# A minibinder against a bacterial DUF6883 domain-containing protein

Target sequence: MRLPNGENAIVDIRKLTEYCLNFDDLRGRHKARVFASALGITVANAAEFREQLLHVAATTESAVVGESDAFGQRYVIDFSWTTAEGTAPIRSTWIVLTDEENPRLTSCYVLKRRQDA

Starting binder sequence: RRRRRLRRRARRRLQRLYRRYRRSGGDPAGRRRFRAAVAAAIAKFEEMLDELEEEEEEEDENGDEEELEEEIDQLDEIYETLNYILEKLAD

Modelled complex:
Amino acid sequence: MRLPNGENAIVDIRKLTEYCLNFDDLRGRHKARVFASALGITVANAAEFREQLLHVAATTESAVVGESDAFGQRYVIDFSWTTAEGTAPIRSTWIVLTDEENPRLTSCYVLKRRQDA
Amino acid sequence: RRRRRLRRRARRRLQRLYRRYRRSGGDPAGRRRFRAAVAAAIAKFEEMLDELEEEEEEEDENGDEEELEEEIDQLDEIYETLNYILEKLAD
Repeated sequence: MRLPNGENAIVDIRKLTEYCLNFDDLRGRHKARVFASALGITVANAAEFREQLLHVAATTESAVVGESDAFGQRYVIDFSWTTAEGTAPIRSTWIVLTDEENPRLTSCYVLKRRQDA
Repeated sequence: RRRRRLRRRARRRLQRLYRRYRRSGGDPAGRRRFRAAVAAAIAKFEEMLDELEEEEEEEDENGDEEELEEEIDQLDEIYETLNYILEKLAD
């Protein structure tokens, strides 16, 4: 499906630079390690990655409806991205908060390669 | 597994606190209790990650790293959701 209001999606760059791509963050350093090794994505190119996430949110046809609860409605978008380092699948997670309309990025990480074929 | 049980318990507690906070009209004490509960839950999961990081120094190739990342992602999703809600309710 399309991500509802995906053209108005919100990606706070600090979610990338301080969490998902931050080698020193206790919660995110595992994600950061894989982003760097699989795709060469680090804080140095976080702005380009943010633009890719916004593009995916605006254009995807493959969003999957996630859990809904008191906080809001969740969605998952898996997409492949190719860089000079390689190609890997990325999972991005989003929420539309209760009483809001626009999806917000909550997390993203590289899915462990199995057989990308 | 122990991490999965901790995650579920923390999530249920946060949802109960959030509902109580909403019913109270969003009073400042309820907001502080809710924020404190979120911080405590995240700290517990960060402690679990520290333990796994020590084990992972040998490079875990069995897929446990993937399961751990999904557990962290679910907690981060709750944390980020709560940050947005608290910011929205800061009037």

All structures and binding changes described here are computational predictions, not experimental observations.

## Helices 1 and 3 against the target's strands

With D73S+T81Y present, the binder's hold on the target is predicted to loosen. In the starting design, binder D73 hydrogen-bonds to target S107 and rests on Y109, while binder T81 lies against target F71 and L97. The variant has no reliable bound structure, so a lost hydrogen bond and crowding by tyrosine are only possible explanations. The starting design remains the template, meaning the best design so far, on which each new variant is built.

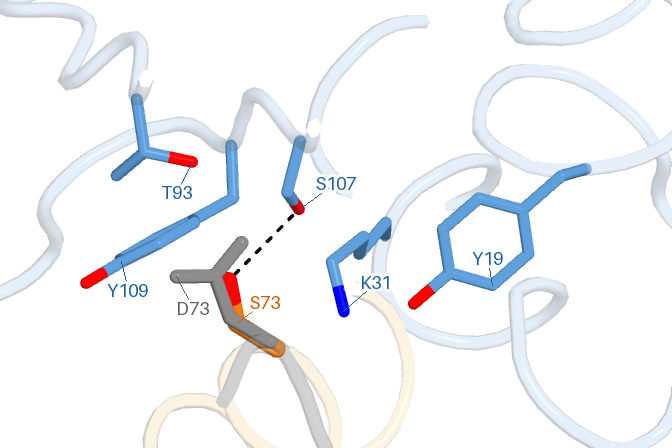
D73S near target Y19, S107 and Y109, with the old side chain gray, the new one orange and target residues blue. Throughout, dashed lines are the polar contacts of just the one model drawn; a bond that most other predictions lack is treated as absent in the text.

All told, the R11E+L82Q variant is predicted to bind more weakly. In the template, binder R11 forms a salt bridge with target D69, and binder L82 meets target F71. The variant cannot be placed with confidence, but an acid facing an acid and a polar amide at a hydrophobic contact are both plausible liabilities. Neither swap is kept.

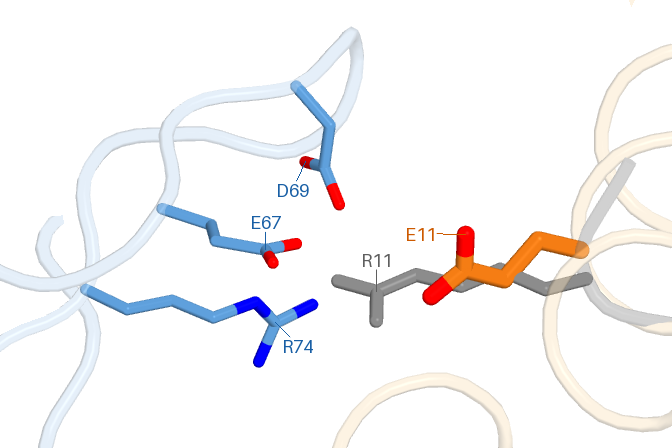
R11E beside target E67, D69 and R74.

What E69N+D73R does is boost predicted binding, and this variant becomes the template. Binder R73 gives up the hydrogen bond to target S107 but stays on Y109, an aromatic surface that may suit arginine's long chain and flat cationic tip. Binder N69 grazes target K112, where the glutamate had no steady partner. Elsewhere, binder R19, R22 and E56 gain contacts with target A70, T98 and H30, respectively. Neither swap can be credited alone.

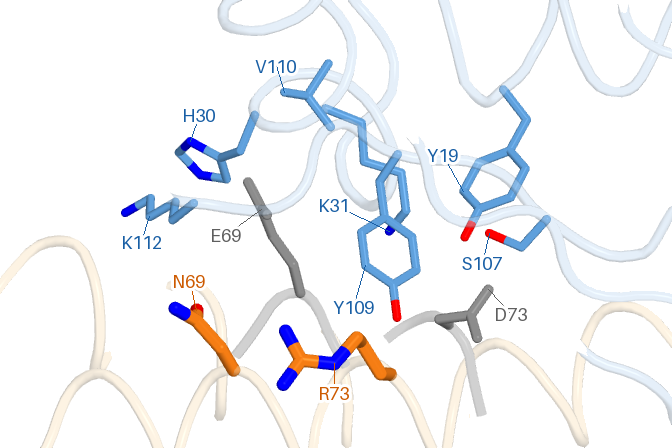
E69N+D73R with target S107, Y109 and K112.

The modelled interaction of the Q15M+E80D variant loses strength against the template, which stands. Binder Q15 lies along target D69, A70 and F71, while binder E80 forms salt bridges with target K15 and R27 and touches Y19 and T106. No dependable structure emerges for the variant. Aspartate may be too short for those bridges, or methionine may suit its partly polar site poorly.

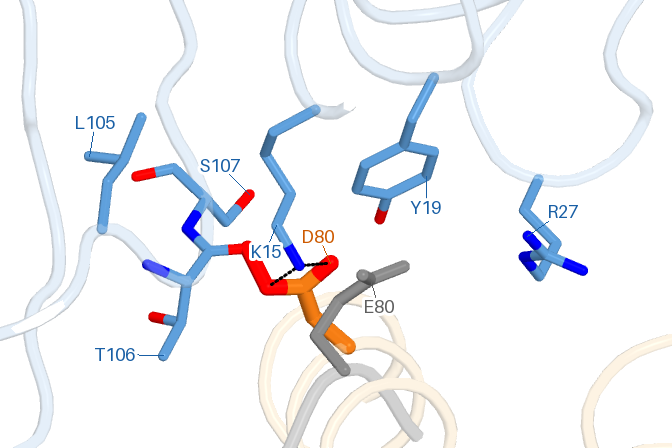
E80D among target K15, Y19, R27 and T106.

## The basic patch around target R27

Given L49M+E53R, the variant is expected to roughly equal the template in binding, and it is not adopted. Binder M49 leans on target R27 as the leucine did. Binder position 53 leaves target L26 to touch H30 and hydrogen-bond to the R27 backbone. Target R27 also exchanges a salt bridge with binder D76 for one with binder D50, so gains and losses may cancel.

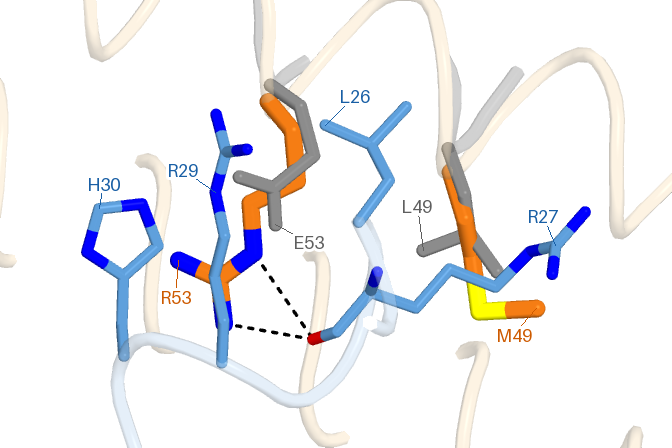
L49M+E53R beside target L26, R27, R29 and H30.

The predicted interaction between the target and the D50E+D76E variant benefits, and both swaps enter the template. Where binder D50 only skimmed target L26, E50 settles against L26 and R27. Binder E76 keeps the hydrogen bond to target Y19 and the salt bridge to K31, loses the bridge to R27, and touches S107. Binder E57 also pairs with target R33. Longer side chains of the same charge may fit this basic surface more comfortably.

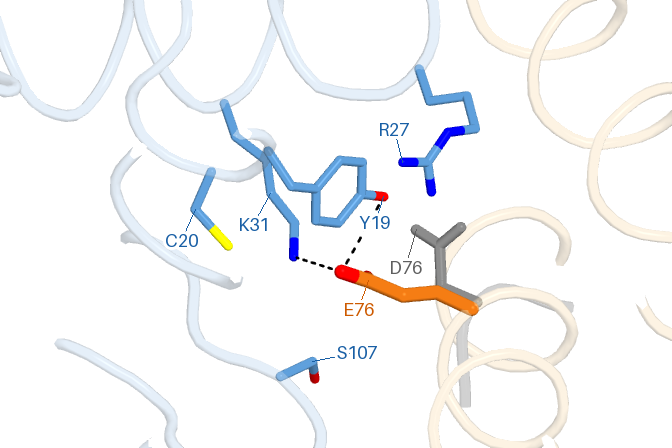
D76E among target Y19, R27, K31 and S107.

## Helix 1 and target D69

With Q15E+I72F in place, the binder's hold is predicted to tighten, and the pair is carried forward. Binder E15 retains glutamine's hydrogen bond to the target A70 backbone and its contact with F71, although it brings a negative charge close to target D69. Binder F72 lightly brushes target Y19, R27 and K31, whereas isoleucine had no lasting contact. Binder T81 gains a hydrogen bond to target R74. These additions may outweigh the repulsion, but the contacts give no clear explanation.

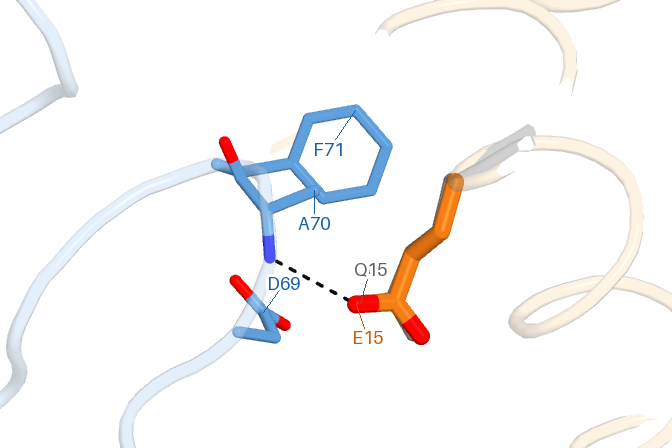
Q15E alongside target D69, A70 and F71.

Overall, the E15Q+E46V variant is computed to bind far more weakly and is dropped. The restored binder Q15 touches target D69, A70 and F71 but here lacks the backbone hydrogen bond. Binder position 46 trades a faint contact with target R27 for one with L26, and binder E57 loses its salt bridges to target R29 and R33. Because valine arrives at the same time, this reversal does not isolate the value of E15.

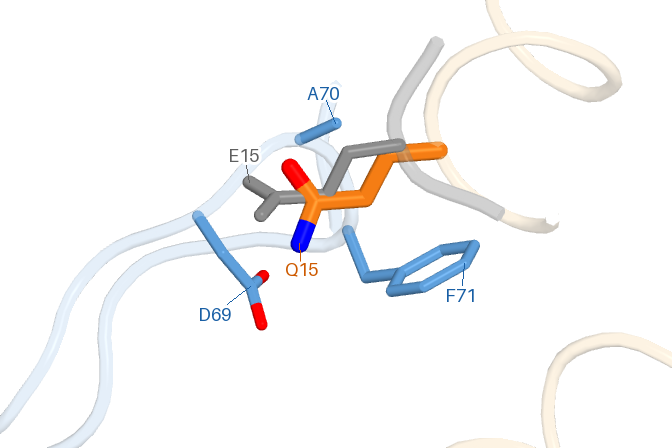
E15Q alongside target D69, A70 and F71.

The effect of R11H is to improve predicted binding, and it joins the template. Binder R11 forms salt bridges with target E67 and D69 but also sits near the positive target R74. H11 stays against D69 and hydrogen-bonds to it. A shorter, mostly neutral side chain probably preserves a useful polar contact while easing repulsion, which can be worth more than salt bridges on a surface of mixed charge.

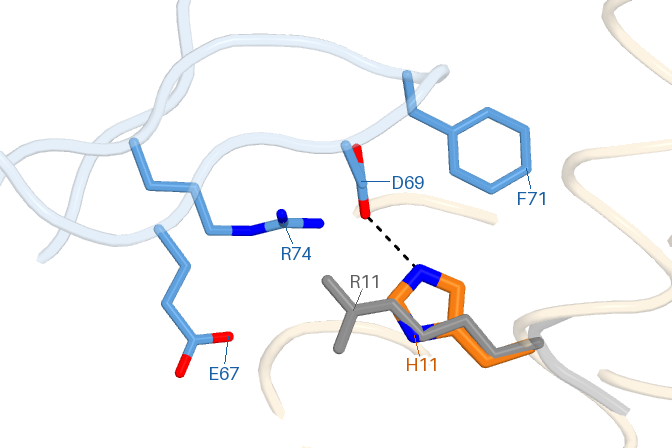
R11H with target E67, D69, F71 and R74.

## The target loops bearing R27 and F71

The interaction made by the E50N+F72N variant loses a great deal of predicted strength, so the template stays. Binder E50 lay against target L26 and R27, but N50 scarcely reaches L26. Binder N72 loses the ring's light contacts with target Y19, R27 and K31. Removing both a negative charge and an aromatic surface plausibly leaves this basic patch poorly matched.

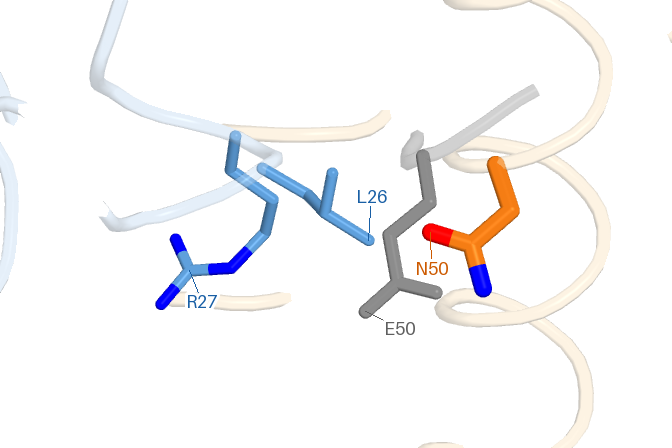
E50N next to target L26 and R27.

With Y18F, the variant is expected to bind about as well as the template, which keeps its tyrosine. Either ring at binder position 18 covers target A70 and F71, and phenylalanine also touches T98. The hydroxyl therefore appears to contribute little.

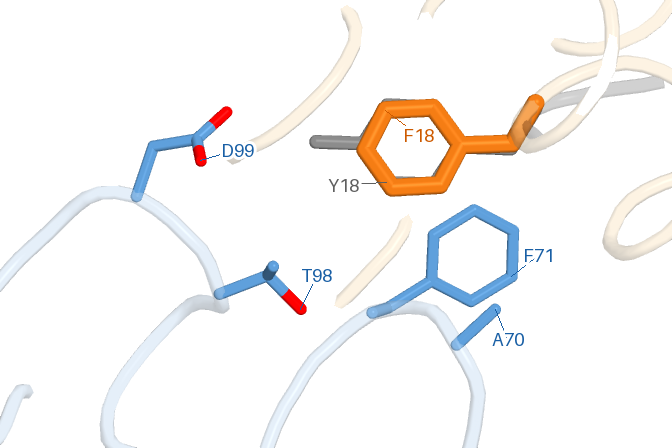
Y18F near target A70, F71 and T98.

The modelled interaction between the target and the E50H+I85P variant suffers badly, and both swaps are discarded. In the template, binder E50 contacts target L26 and R27, and binder I85 contacts target F71. The variant yields no trustworthy binding geometry. Proline lacks the backbone NH that a helix needs and may distort helix 3, while histidine removes an acid beside target R27.

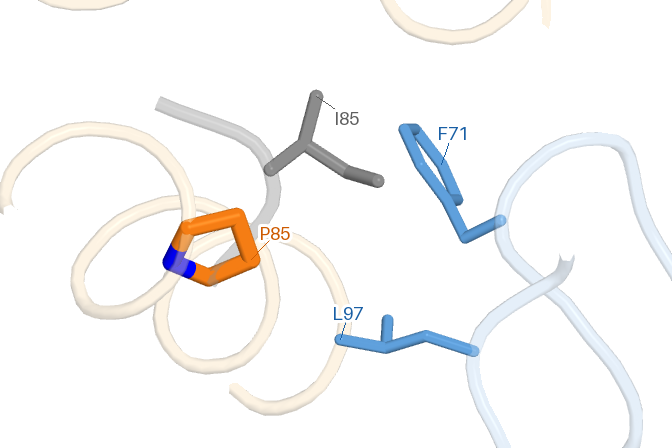
I85P beside target F71 and L97.

With E46G+E67A present, the binder's predicted hold stays about the same, and the template is unchanged. Binder position 46 only grazes target R27 before and after, and binder position 67 has no steady partner in either form. Both glutamates seem dispensable. This hints that the E15Q+E46V result reflects the loss of E15 or the presence of valine, more than the absence of E46.

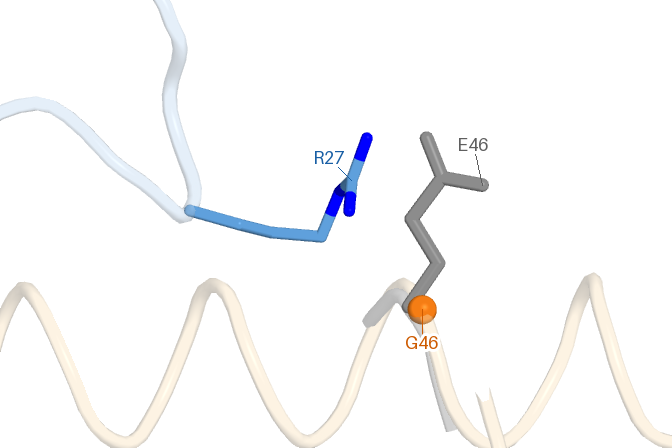
E46G next to target R27.

On balance, the R19L+Y79L variant is predicted to bind more weakly and is set aside. The leucines keep the old partners, with binder position 19 on target A70 and binder position 79 on target R27, so the direct contacts do not explain the decline. Leucine may be a poorer partner for arginine than an aromatic ring is. Binder E57 also loses its salt bridge to target R33.

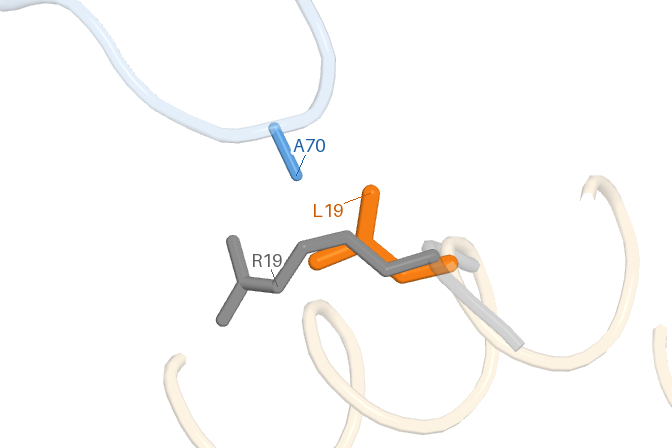
R19L next to target A70.

What Y79K does is sharply reduce predicted binding, so tyrosine stays. Binder Y79 rests against target R27, whereas K79 finds no stable contact. Binder E53 and E57 also lose their links to the target H30 backbone and R33, respectively. Lysine both removes the ring and adds positive charge near a basic patch, which may be why it fares worse than the variant containing L79.

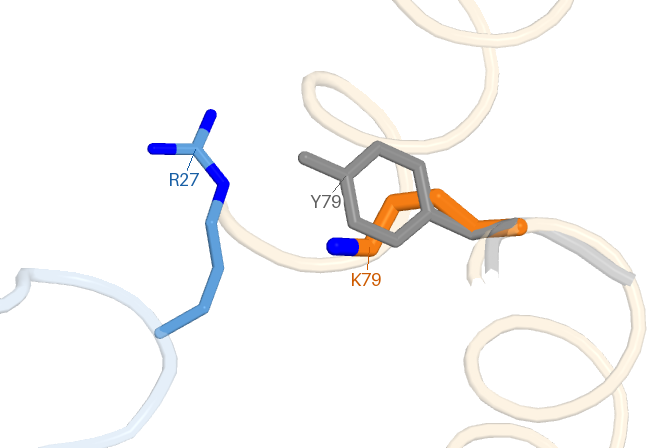
Y79K next to target R27.

The computed interaction of the L82V variant loses much of the template's strength, and leucine is retained. Binder V82 still touches target F71, but binder F34 no longer does, and helix 2 contacts rearrange around target R29 and H30. Valine is shorter, branches nearer the backbone and favors helices less, so it may unsettle the hydrophobic cluster around F71.

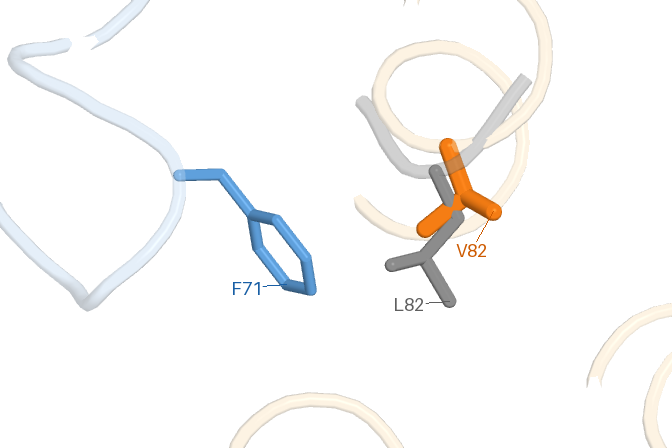
L82V next to target F71.

Given F34Q+T81L, the variant is expected to fall far short of the template in binding, and it is not kept. Binder Q34 loses the ring's contact with target F71. Binder L81 still meets F71 but lacks threonine's contact with target I95 and its hydrogen bond to R74. The binder shifts on the target, and its H11 parts from target D69. As with the variant containing T81Y, extra bulk may fit poorly, though neither variant isolates position 81.

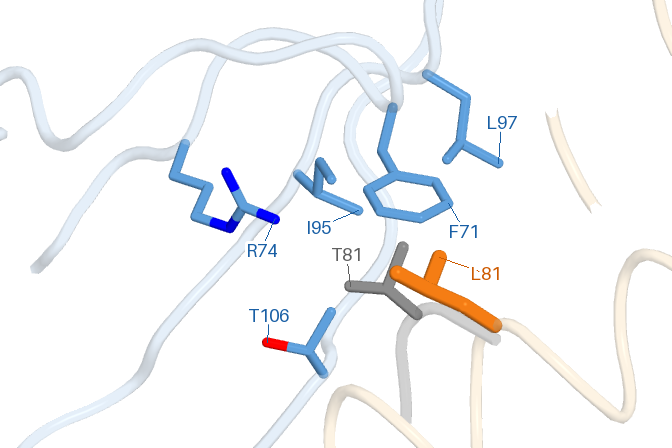
T81L among target F71, R74, I95 and L97.

The predicted interaction between the target and the E53T+N69L variant improves, and both swaps are adopted. Binder E53 hydrogen-bonded to the target H30 backbone, whereas T53 bonds to the R27 backbone and nestles against R29. Binder L69 lightly meets target H30, where asparagine had no regular partner, and binder E46 and F72 now lie more fully against target R27. Together the swaps may allow a closer fit around this loop.

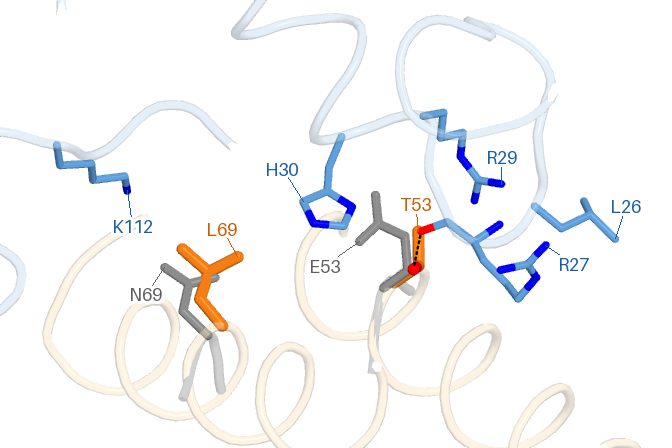
E53T+N69L with target R27, R29, H30 and K112.

## The interface as a whole

The best design carries R11H+Q15E+D50E+E53T+E69L+I72F+D73R+D76E relative to the start, and is predicted to bind far better, with a confidently modelled interface.

Its sequence is: RRRRRLRRRAHRRLERLYRRYRRSGGDPAGRRRFRAAVAAAIAKFEEMLEELTEEEEEEDENGDEEELLEEFRQLEEIYETLNYILEKLAD

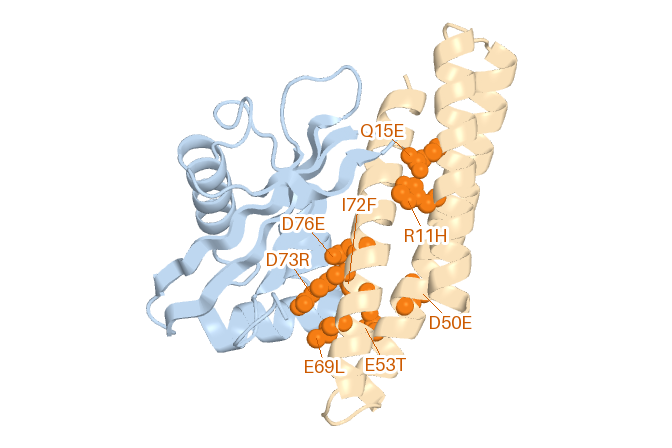
The final complex, with the target pale blue, the binder pale orange and side chains that differ from the start as orange spheres.

The predictions favor a close hydrophobic fit around target F71, supplied by binder L14, Y18, F34, T81, L82 and I85. Position 82 prefers leucine to valine, position 18 accepts tyrosine or phenylalanine, and position 81 seems suited to a small residue that can hydrogen-bond to target R74. Nearby, histidine is favored over arginine at binder position 11, and binder E15 bonds to the target A70 backbone.

At the target's basic patch, the predictions favor aromatic rings and long acidic side chains. Binder F72 and Y79 contact target R27, binder T53 bonds to its backbone, and binder E50 lies against the adjacent L26. Binder E57 pairs with target R29 and R33, binder E76 with target K31, and binder E80 with target K15. Along the strands, binder R73 meets target Y109, while the untested binder E77 and Y84 engage target R74 and R104 to T106, respectively. Most of these preferences are inferred from paired swaps or from contacts alone.

The clearest things to avoid, by these predictions, are lysine at binder position 79 and valine at 82. Proline within helix 3, polar replacements in the cluster around target F71, bulk at binder position 81 and shorter side chains at binder positions 50 and 80 also appear in variants with weaker predicted binding.